# Substitutions in an antibody Fv directed at a yeast single-stranded DNA-binding protein

The Fv covers a patch of β-strands on a single-stranded DNA-binding protein from Saccharomycetales, along with part of a nearby helix and the charged loop leading toward the C terminus. All structures and outcomes described here are computed, and no measured affinity supports them.

Target sequence: MLRLQARTFSSTARAQLAKINLIGTIGSDVTKATTSTGKEYVRYSLAVDSRSKNNDSTSWFNIACFNENQANFMSERLGKGARVYVEADVSNSLVEREDGSKYISWVLFQNNLEVVRFPKREEPAESE

Starting Fv: VH: QITLKESGPTLVKPTQTLTLTCTVSGFSLTDYGVHWIRQPPGKALEWLGVIFKTGLIQYNAAFMSRLTITKDNSKNQVVLTMNNMDPVDTATYYCARNDEGTPSFAYWGQGTLVTVSS VL: DIQMTQSPSSLSASVGDRVTITCKASQDISYFAAWYQQKPGKAPKLLIYDASKRFTGVPDRFSGSGYGTDFTFTISSLQPEDIATYFCQQALDFFATFGQGTKLEIK

Predicted complex (target, then binder):
Amino acid sequence: MLRLQARTFSSTARAQLAKINLIGTIGSDVTKATTSTGKEYVRYSLAVDSRSKNNDSTSWFNIACFNENQANFMSERLGKGARVYVEADVSNSLVEREDGSKYISWVLFQNNLEVVRFPKREEPAESE
Amino acid sequence: QITLKESGPTLVKPTQTLTLTCTVSGFSLTDYGVHWIRQPPGKALEWLGVIFKTGLIQYNAAFMSRLTITKDNSKNQVVLTMNNMDPVDTATYYCARNDEGTPSFAYWGQGTLVTVSS
Amino acid sequence: DIQMTQSPSSLSASVGDRVTITCKASQDISYFAAWYQQKPGKAPKLLIYDASKRFTGVPDRFSGSGYGTDFTFTISSLQPEDIATYFCQQALDFFATFGQGTKLEIK
């Protein structure tokens, strides 16, 4: 009597997922901020160029990173002009204006980062 | 203690496929990428490619048609596959890891000489 | 591709001498340059990163400087164990490119 027992790895078989992977150029300062509980995070914009036969276009993504180690690294080593690969969670919400009209607000939360090219920087006169 | 070690064949015939394995210790492949770099006898180092901690891969354009890099995080192994080997591909092949946040290679394997000849 | 052009290709000096090797990048790499030592049959060893920072355990006689396209590597007082080939690398991105090397010999 041979019956293979399937092993369940999760109590749910239907995980929800909204993720985005981007390669692009940081187009803003990497702005350091603090949550109301005192945790540091960074915000930045990422430019992703796309090619079409007759048109080049740039998509802009606003990204927040709440991982303290990544946020510290980015504020110290990165800035405008850096080329990076970013993995992020995507969420949006429908936001109602006072006049009753609605728009979609998008938020990207960084999970992971790779530096492909560092930003060109001024000579490091202040290096300890 | 951080180590990297290359293993695989040291003699390959022209047109054959080379497969080299880099086994790492002292760090996780989920924390650092691993690069492949080769050095033909008496010549400069040539960067071949990288597999980053995320699994993102970048190849040197001169080799990308023949080159595949893969990894297995649980086995601590990074694998280089190079197709259609030619005598000019004779070189010492290294795997290397960068230091924190820069493509400066602080940690190198000892290298393995691969000879491509009949 | 960012090319790194290194000079001289070979160099002979005496113990105690100051040795200087230069490297020129084909485009602006800011301070993202590295220097390596390689002895015959051995893997390269990182000496200098970010143009001027010594890697852990590297003796004080090794130093680097430069910005933009022009970089300099210096051994302040040459020791017998410093016989090796030295080469630079652009570290602006992960598509590393390396200089051709300078073979250093002691008279």
């Amino acid at each position: 009597m041979l019956r293979l027992q399937a092993r369940t790895f999760s109590s749910t078989a239907r995980a929800q997922l909204a993720k985005i992977n981007l390669i692009g150029t940081i187009g803003s300062d990497v702005t350091k901020a603090t949550t109301s509980t005192g945790k540091e995070y960074v915000r930045y914009s990422l430019a992703v160029d796309s090619r079409s036969k007759n048109n080049d276009s740039t998509s802009w993504f606003n990204i927040a990173c709440f991982n303290e180690n990544q946020a510290n690294f980015m504020s110290e080593r990165l800035g405008k002009g850096a080329r990076v690969y970013v993995e992020a969670d995507v969420s949006n919400s429908l936001v109602e204006r006072e006049d009753g009209s609605k728009y979609i607000s998008w938020v990207l939360f960084q999970n992971n980062l790779e530096v492909v090219r560092f930003p060109k920087r001024e000579e490091p006169a202040e290096s300890e | 203690q951080i180590t990297l070690k290359e293993s695989g064949p040291t003699l390959v015939k022209p047109t054959q496929t080379l497969t080299l394995t880099c086994t790492v210790s002292g760090f996780s492949l989920t924390d650092y990428g691993v690069h492949w770099i080769r050095q033909p006898p008496g010549k400069a180092l040539e960067w071949l490619g990288v597999i980053f901690k995320t699994g993102l891969i970048q190849y040197n354009a001169a080799f990308m048609s023949r080159l595949t890099i893969t990894k297995d995080n649980s086995k601590n192994q990074v694998v280089l596959t190079m197709n259609n080997m030619d005598p000019v591909d004779t070189a010492t092949y290294y795997c290397a890891r960068n230091d924190e946040g820069t493509p400066s290679f602080a940690y190198w394997g000892q290298g393995t000489l691969v000879t491509v000849s009949s | 591709d960012i090319q790194m052009t290194q000079s001289p290709s070979s160099l002979s000096a005496s113990v105690g001498d100051r040795v200087t090797i230069t490297c020129k990048a084909s485009q602006d790499i800011s301070y993202f340059a590295a220097w390596y030592q390689q002895k015959p049959g051995k893997a390269p060893k990182l000496l200098i990163y970010d143009a001027s920072k010594r890697f852990t355990g590297v003796p004080d006689r090794f130093s680097g400087s430069g910005y933009g396209t022009d970089f300099t590597f210096t051994i302040s007082s040459l020791q017998p164990e410093d016989i090796a080939t030295y080469f630079c690398q652009q570290a602006l991105d992960f598509f590393a490119t390396f200089g051709q090397g300078t073979k250093l010999e002691i008279k």

Numbering is sequential along each chain. Fv residues are marked heavy or light, and unmarked residues belong to the target.

In the starting design, heavy F52, K53 and T54 gather around E114, while heavy T54 and L56 rest against Y85. CDR-L3 follows the target from V115 to K120, CDR-L1 and light Y67 extend coverage to P124, and light D50 pairs with R77 on the helix. Each mutant is compared with the reference, the best design up to that point.

## 1. Light D28F

Light D28F, in CDR-L1, scores below the starting design and is not kept. The aspartate only grazes K120, and the phenylalanine cannot be placed with confidence. Losing a negative charge near a basic stretch may be unfavorable, but the contacts do not establish a cause.

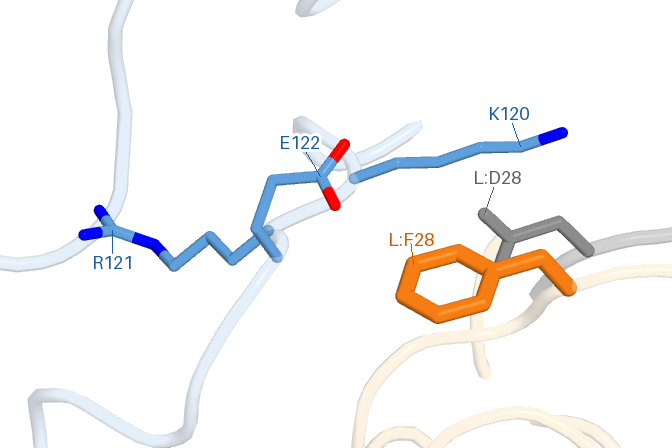
Light D28F with target K120, R121 and E122, showing the old side chain in gray, the new one in orange and the target residues in blue. The close-ups each come from a single predicted structure, whose polar contacts are dashed; a bond that most other predictions lack is treated as absent in the text.

## 2. Light F32Y

The predicted effect of light F32Y in CDR-L1 is positive, and this mutant becomes the reference. Phenylalanine lies against F118. Tyrosine preserves that contact, touches P119 and forms a hydrogen bond to its backbone, while light S30 gains contact with K120. The added hydroxyl plausibly helps by engaging a loop carbonyl without sacrificing nonpolar contact.

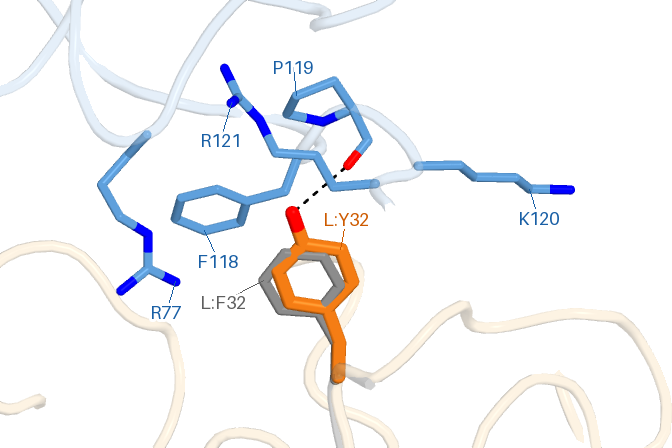
Light F32Y with target R77, F118, P119, K120 and R121.

## 3. Heavy P103K

Heavy P103K, in CDR-H3, is predicted to be beneficial and is carried forward. Proline touches only F118. Lysine keeps that contact, lies along V115, donates a hydrogen bond to the V115 backbone and forms a salt bridge with E114. Its aliphatic stem and charged tip appear to suit this mixed surface.

Elsewhere, heavy K53 loses its salt bridge to E114, and heavy T54 its hydrogen bonds to the same residue. Light F94 regains a backbone hydrogen bond to V116 seen in the starting design, and light K53 approaches the similarly charged R77. The gains seem to outweigh the costs.

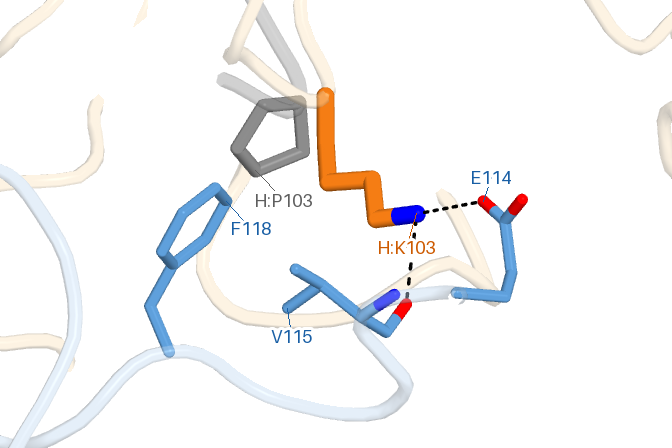
Heavy P103K with target E114, V115 and F118.

## 4. Light F94V

With light F94V in CDR-L3, the mutant scores above the reference and replaces it. Both residues touch V116 and share a main-chain hydrogen bond with it, so the aromatic ring appears dispensable. Heavy K53 and T54 recover their salt bridge and hydrogen bonds to E114, while heavy K103 no longer pairs with it and light S30 leaves K120. Valine favors extended backbones, which may suit this pairing, but the unchanged local contacts do not explain the gain.

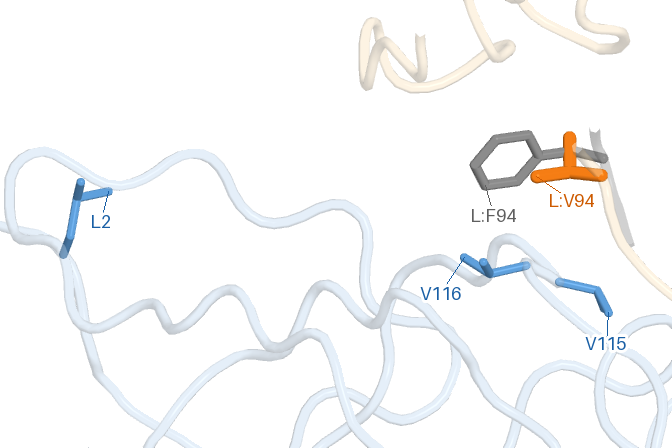
Light F94V with target L2, V115 and V116.

## 5. Heavy K53V

Heavy K53V, in CDR-H2, is predicted to be deleterious, so lysine stays. The lysine forms a salt bridge with E114 and hydrogen bonds to the L113 backbone and, through its own backbone, to E114. Valine hardly reaches E114, and heavy T54 also loses its hold on that residue. A short, branched, uncharged side chain seems unable to support this polar network.

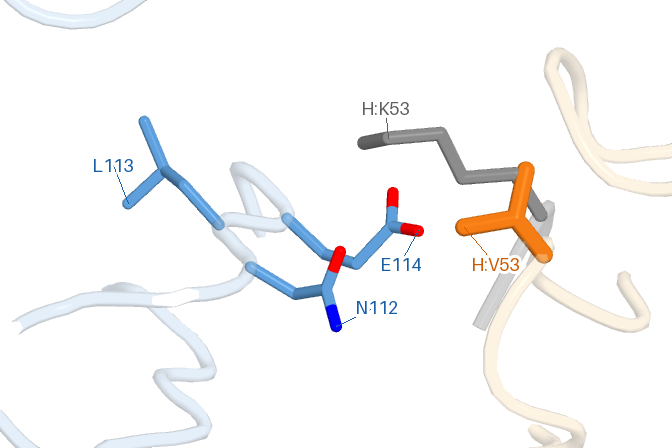
Heavy K53V with target N112, L113 and E114.

## 6. Light Y32K

The substitution light Y32K has a negative predicted effect and is set aside. Lysine still touches F118, but it gives up the hydrogen bond to P119 and brings a positive charge close to R77. Repulsion is a likely contributor. New contacts from light S30 to K120 and from light Y67 to the E122 backbone do not compensate.

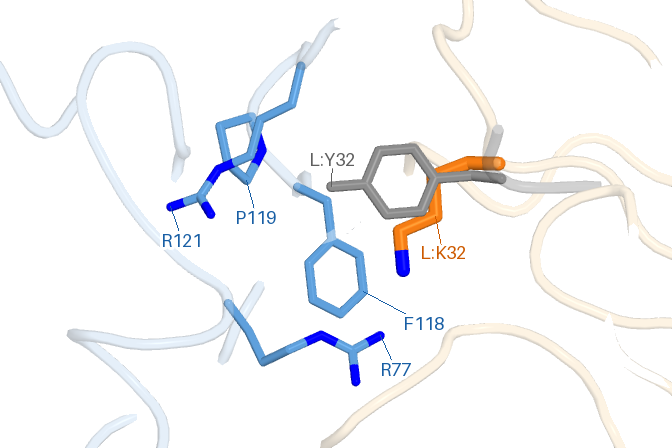
Light Y32K with target R77, F118, P119 and R121.

## 7. Light D93R

Light D93R, a charge reversal in CDR-L3, scores below the reference and is dropped. Aspartate and arginine both lie against R117, so the contacts alone do not separate them. The aspartate forms a salt bridge with R117 in the starting design, however, which suggests that a negative charge suits this location.

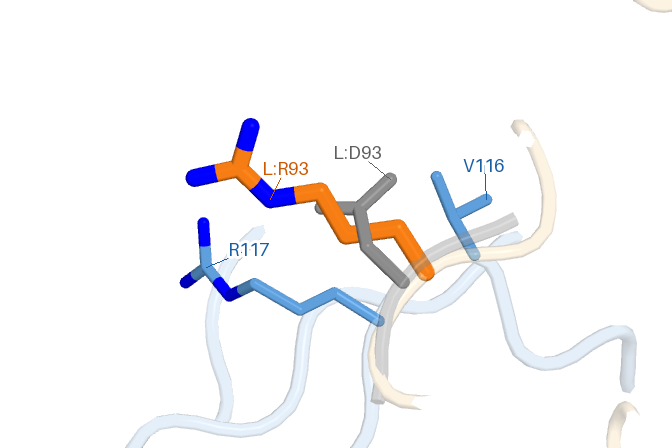
Light D93R with target V116 and R117.

## 8. Light L92M

Light L92M in CDR-L3 is predicted to be neutral, leaving the reference unchanged. Methionine retains leucine's contacts with R117 and F118 and the main-chain hydrogen bond with F118, and it also reaches K120. Heavy K103 gains contact with V116, light D28 meets K120 and light Q27 hydrogen-bonds to R117, while light Y67 loses its bond to the E123 backbone. A broader set of contacts thus brings no clear advantage.

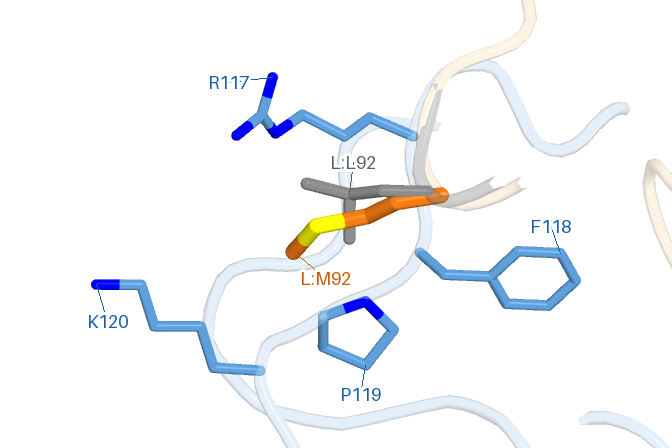
Light L92M with target R117, F118, P119 and K120.

## 9. Light Y32L

The light Y32L mutant scores about level with the reference, and tyrosine is retained. Leucine touches F118 but makes no hydrogen bond to P119. Light S30 and Y67 lose contacts with R121, whereas light L92 reaches K120 and light K53 no longer sits near R77. These changes may offset one another, and the bond to P119 appears to be only one way of fitting this site.

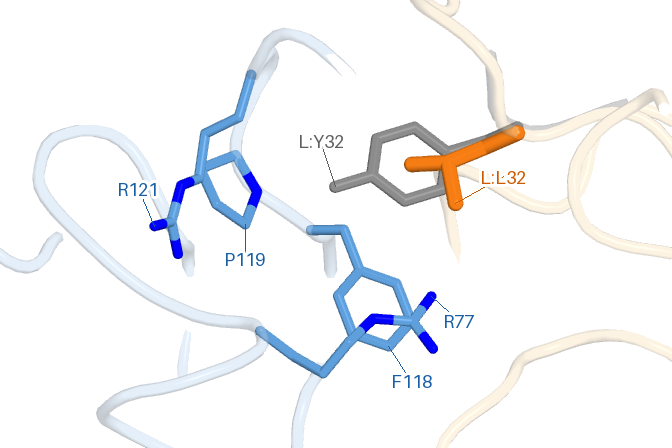
Light Y32L with target R77, F118, P119 and R121.

## 10. Light L92N

Little change is predicted for light L92N, which is not adopted. Asparagine keeps the main-chain hydrogen bond with F118 but loses leucine's packing against R117 and F118. Light D93 also parts from R117, and light Y67 loses its bond to E123. This tolerance suggests that the backbone matters more here than the side chain.

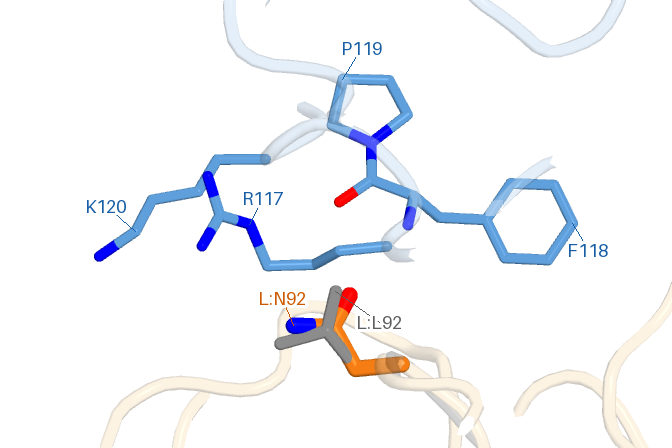
Light L92N with target R117, F118, P119 and K120.

## 11. Heavy K53L

The predicted effect of heavy K53L is negative, and the reference stands. Leucine rests against E114 and keeps the backbone hydrogen bond to it, but the salt bridge and the bond to L113 disappear. Because heavy T54 is undisturbed this time, the result points more directly to loss of the lysine's ammonium group.

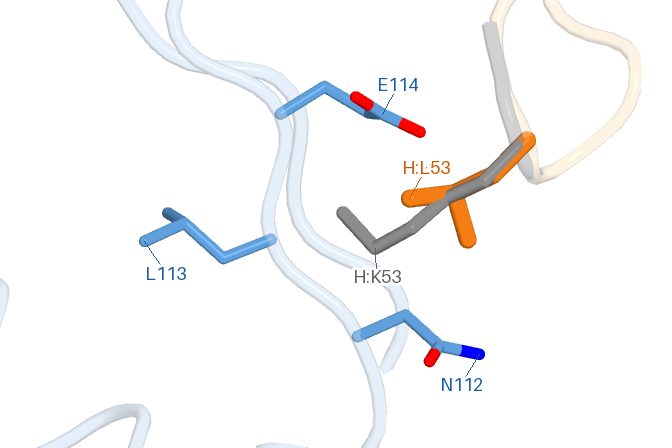
Heavy K53L with target N112, L113 and E114.

## 12. Light D93G

Light D93G is predicted to be deleterious and is not carried forward. Where aspartate lies against R117, glycine makes only marginal contact with V116 and R117. Like arginine, it removes an acidic group beside a basic residue, a possible shared cause. Its flexibility may also loosen CDR-L3 between the flanking main-chain hydrogen bonds.

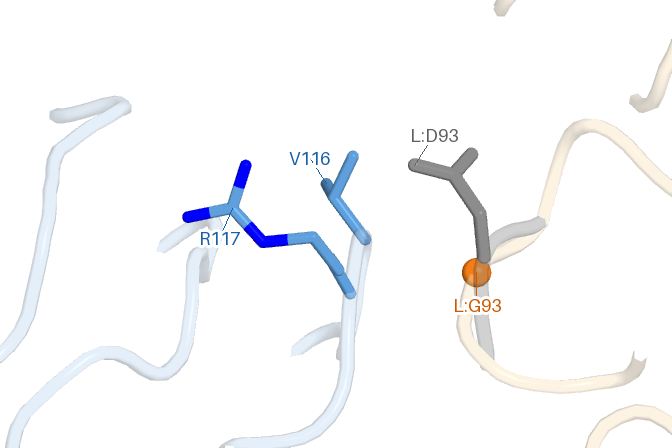
Light D93G with target V116 and R117.

## 13. Light S30Y

Light S30Y, in CDR-L1, scores on a par with the reference, which keeps its serine. The serine's hydrogen bond to the R121 backbone gives way to tyrosine contact with K120, and light Y32 now touches R121. Trading a polar bond for packing appears roughly even on this loop.

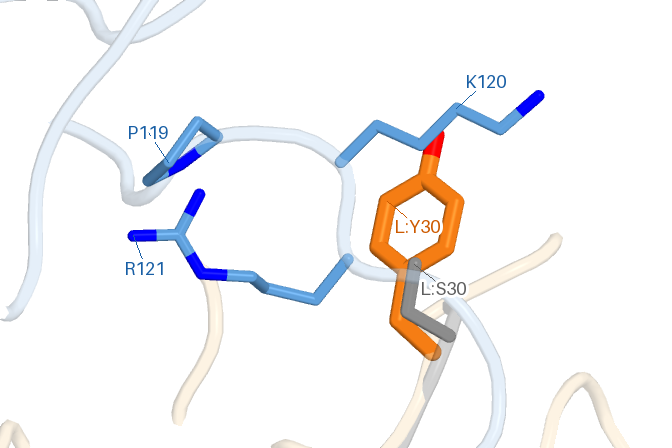
Light S30Y with target P119, K120 and R121.

## 14. Light Y31W

The predicted effect of light Y31W in CDR-L1 is negligible, and the reference is unchanged. Both aromatic residues rest against R121 and P124. The larger indole finds no new partner, suggesting that tyrosine already covers the useful surface.

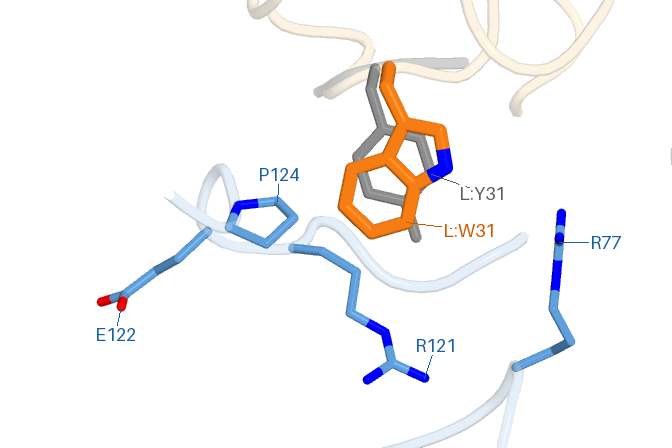
Light Y31W with target R77, R121, E122 and P124.

## 15. Heavy K53H

Heavy K53H scores below the reference and is not kept. Histidine touches E114 and hydrogen-bonds to it and to N112, but lacks lysine's salt bridge and backbone-mediated bonds. Heavy T54 also loses its hydrogen bonds to E114. Shorter and mostly uncharged, histidine apparently cannot replace a long cationic side chain, consistent with the valine and leucine results.

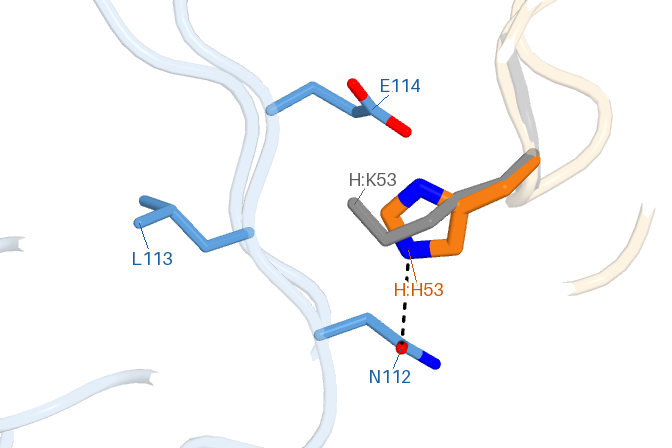
Heavy K53H with target N112, L113 and E114.

## Final design and target preferences

The best design combines light F32Y, heavy P103K and light F94V. It scores far above the starting design, and its interface is predicted with confidence.

Final Fv: VH: QITLKESGPTLVKPTQTLTLTCTVSGFSLTDYGVHWIRQPPGKALEWLGVIFKTGLIQYNAAFMSRLTITKDNSKNQVVLTMNNMDPVDTATYYCARNDEGTKSFAYWGQGTLVTVSS VL: DIQMTQSPSSLSASVGDRVTITCKASQDISYYAAWYQQKPGKAPKLLIYDASKRFTGVPDRFSGSGYGTDFTFTISSLQPEDIATYFCQQALDVFATFGQGTKLEIK

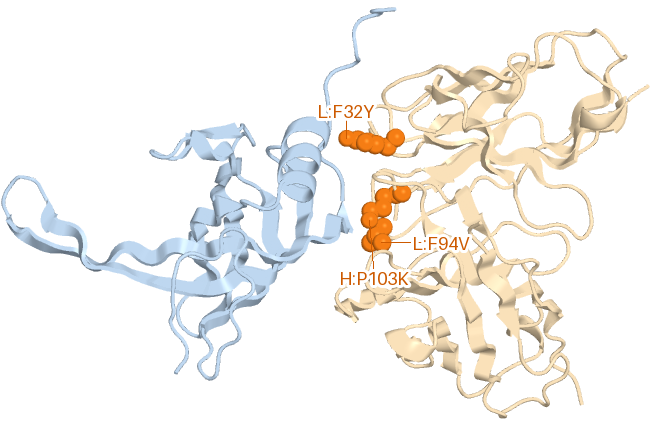
The final complex, with the target in pale blue, the Fv in pale orange and the side chains that differ from the start as orange spheres.

On the heavy chain, the predictions favor long cationic side chains along the L113–V115 strand. Heavy K53 pairs with E114, supported by hydrogen bonds from heavy T54, while heavy K103 engages the V115 backbone and lies against F118. Nonpolar residues and histidine are disfavored in place of heavy K53.

On the light chain, they favor main-chain pairing with V116 and F118, with valine preferred to phenylalanine at light 94, aspartate at light 93, and leucine, methionine or asparagine at light 92. Light 32 is best served by tyrosine or leucine against F118, while larger aromatics at light 30 and 31 are tolerated without benefit. The predictions argue against phenylalanine at light 28, glycine at light 93, and positive charge at light 32 or 93, beside the target's R77 and R117.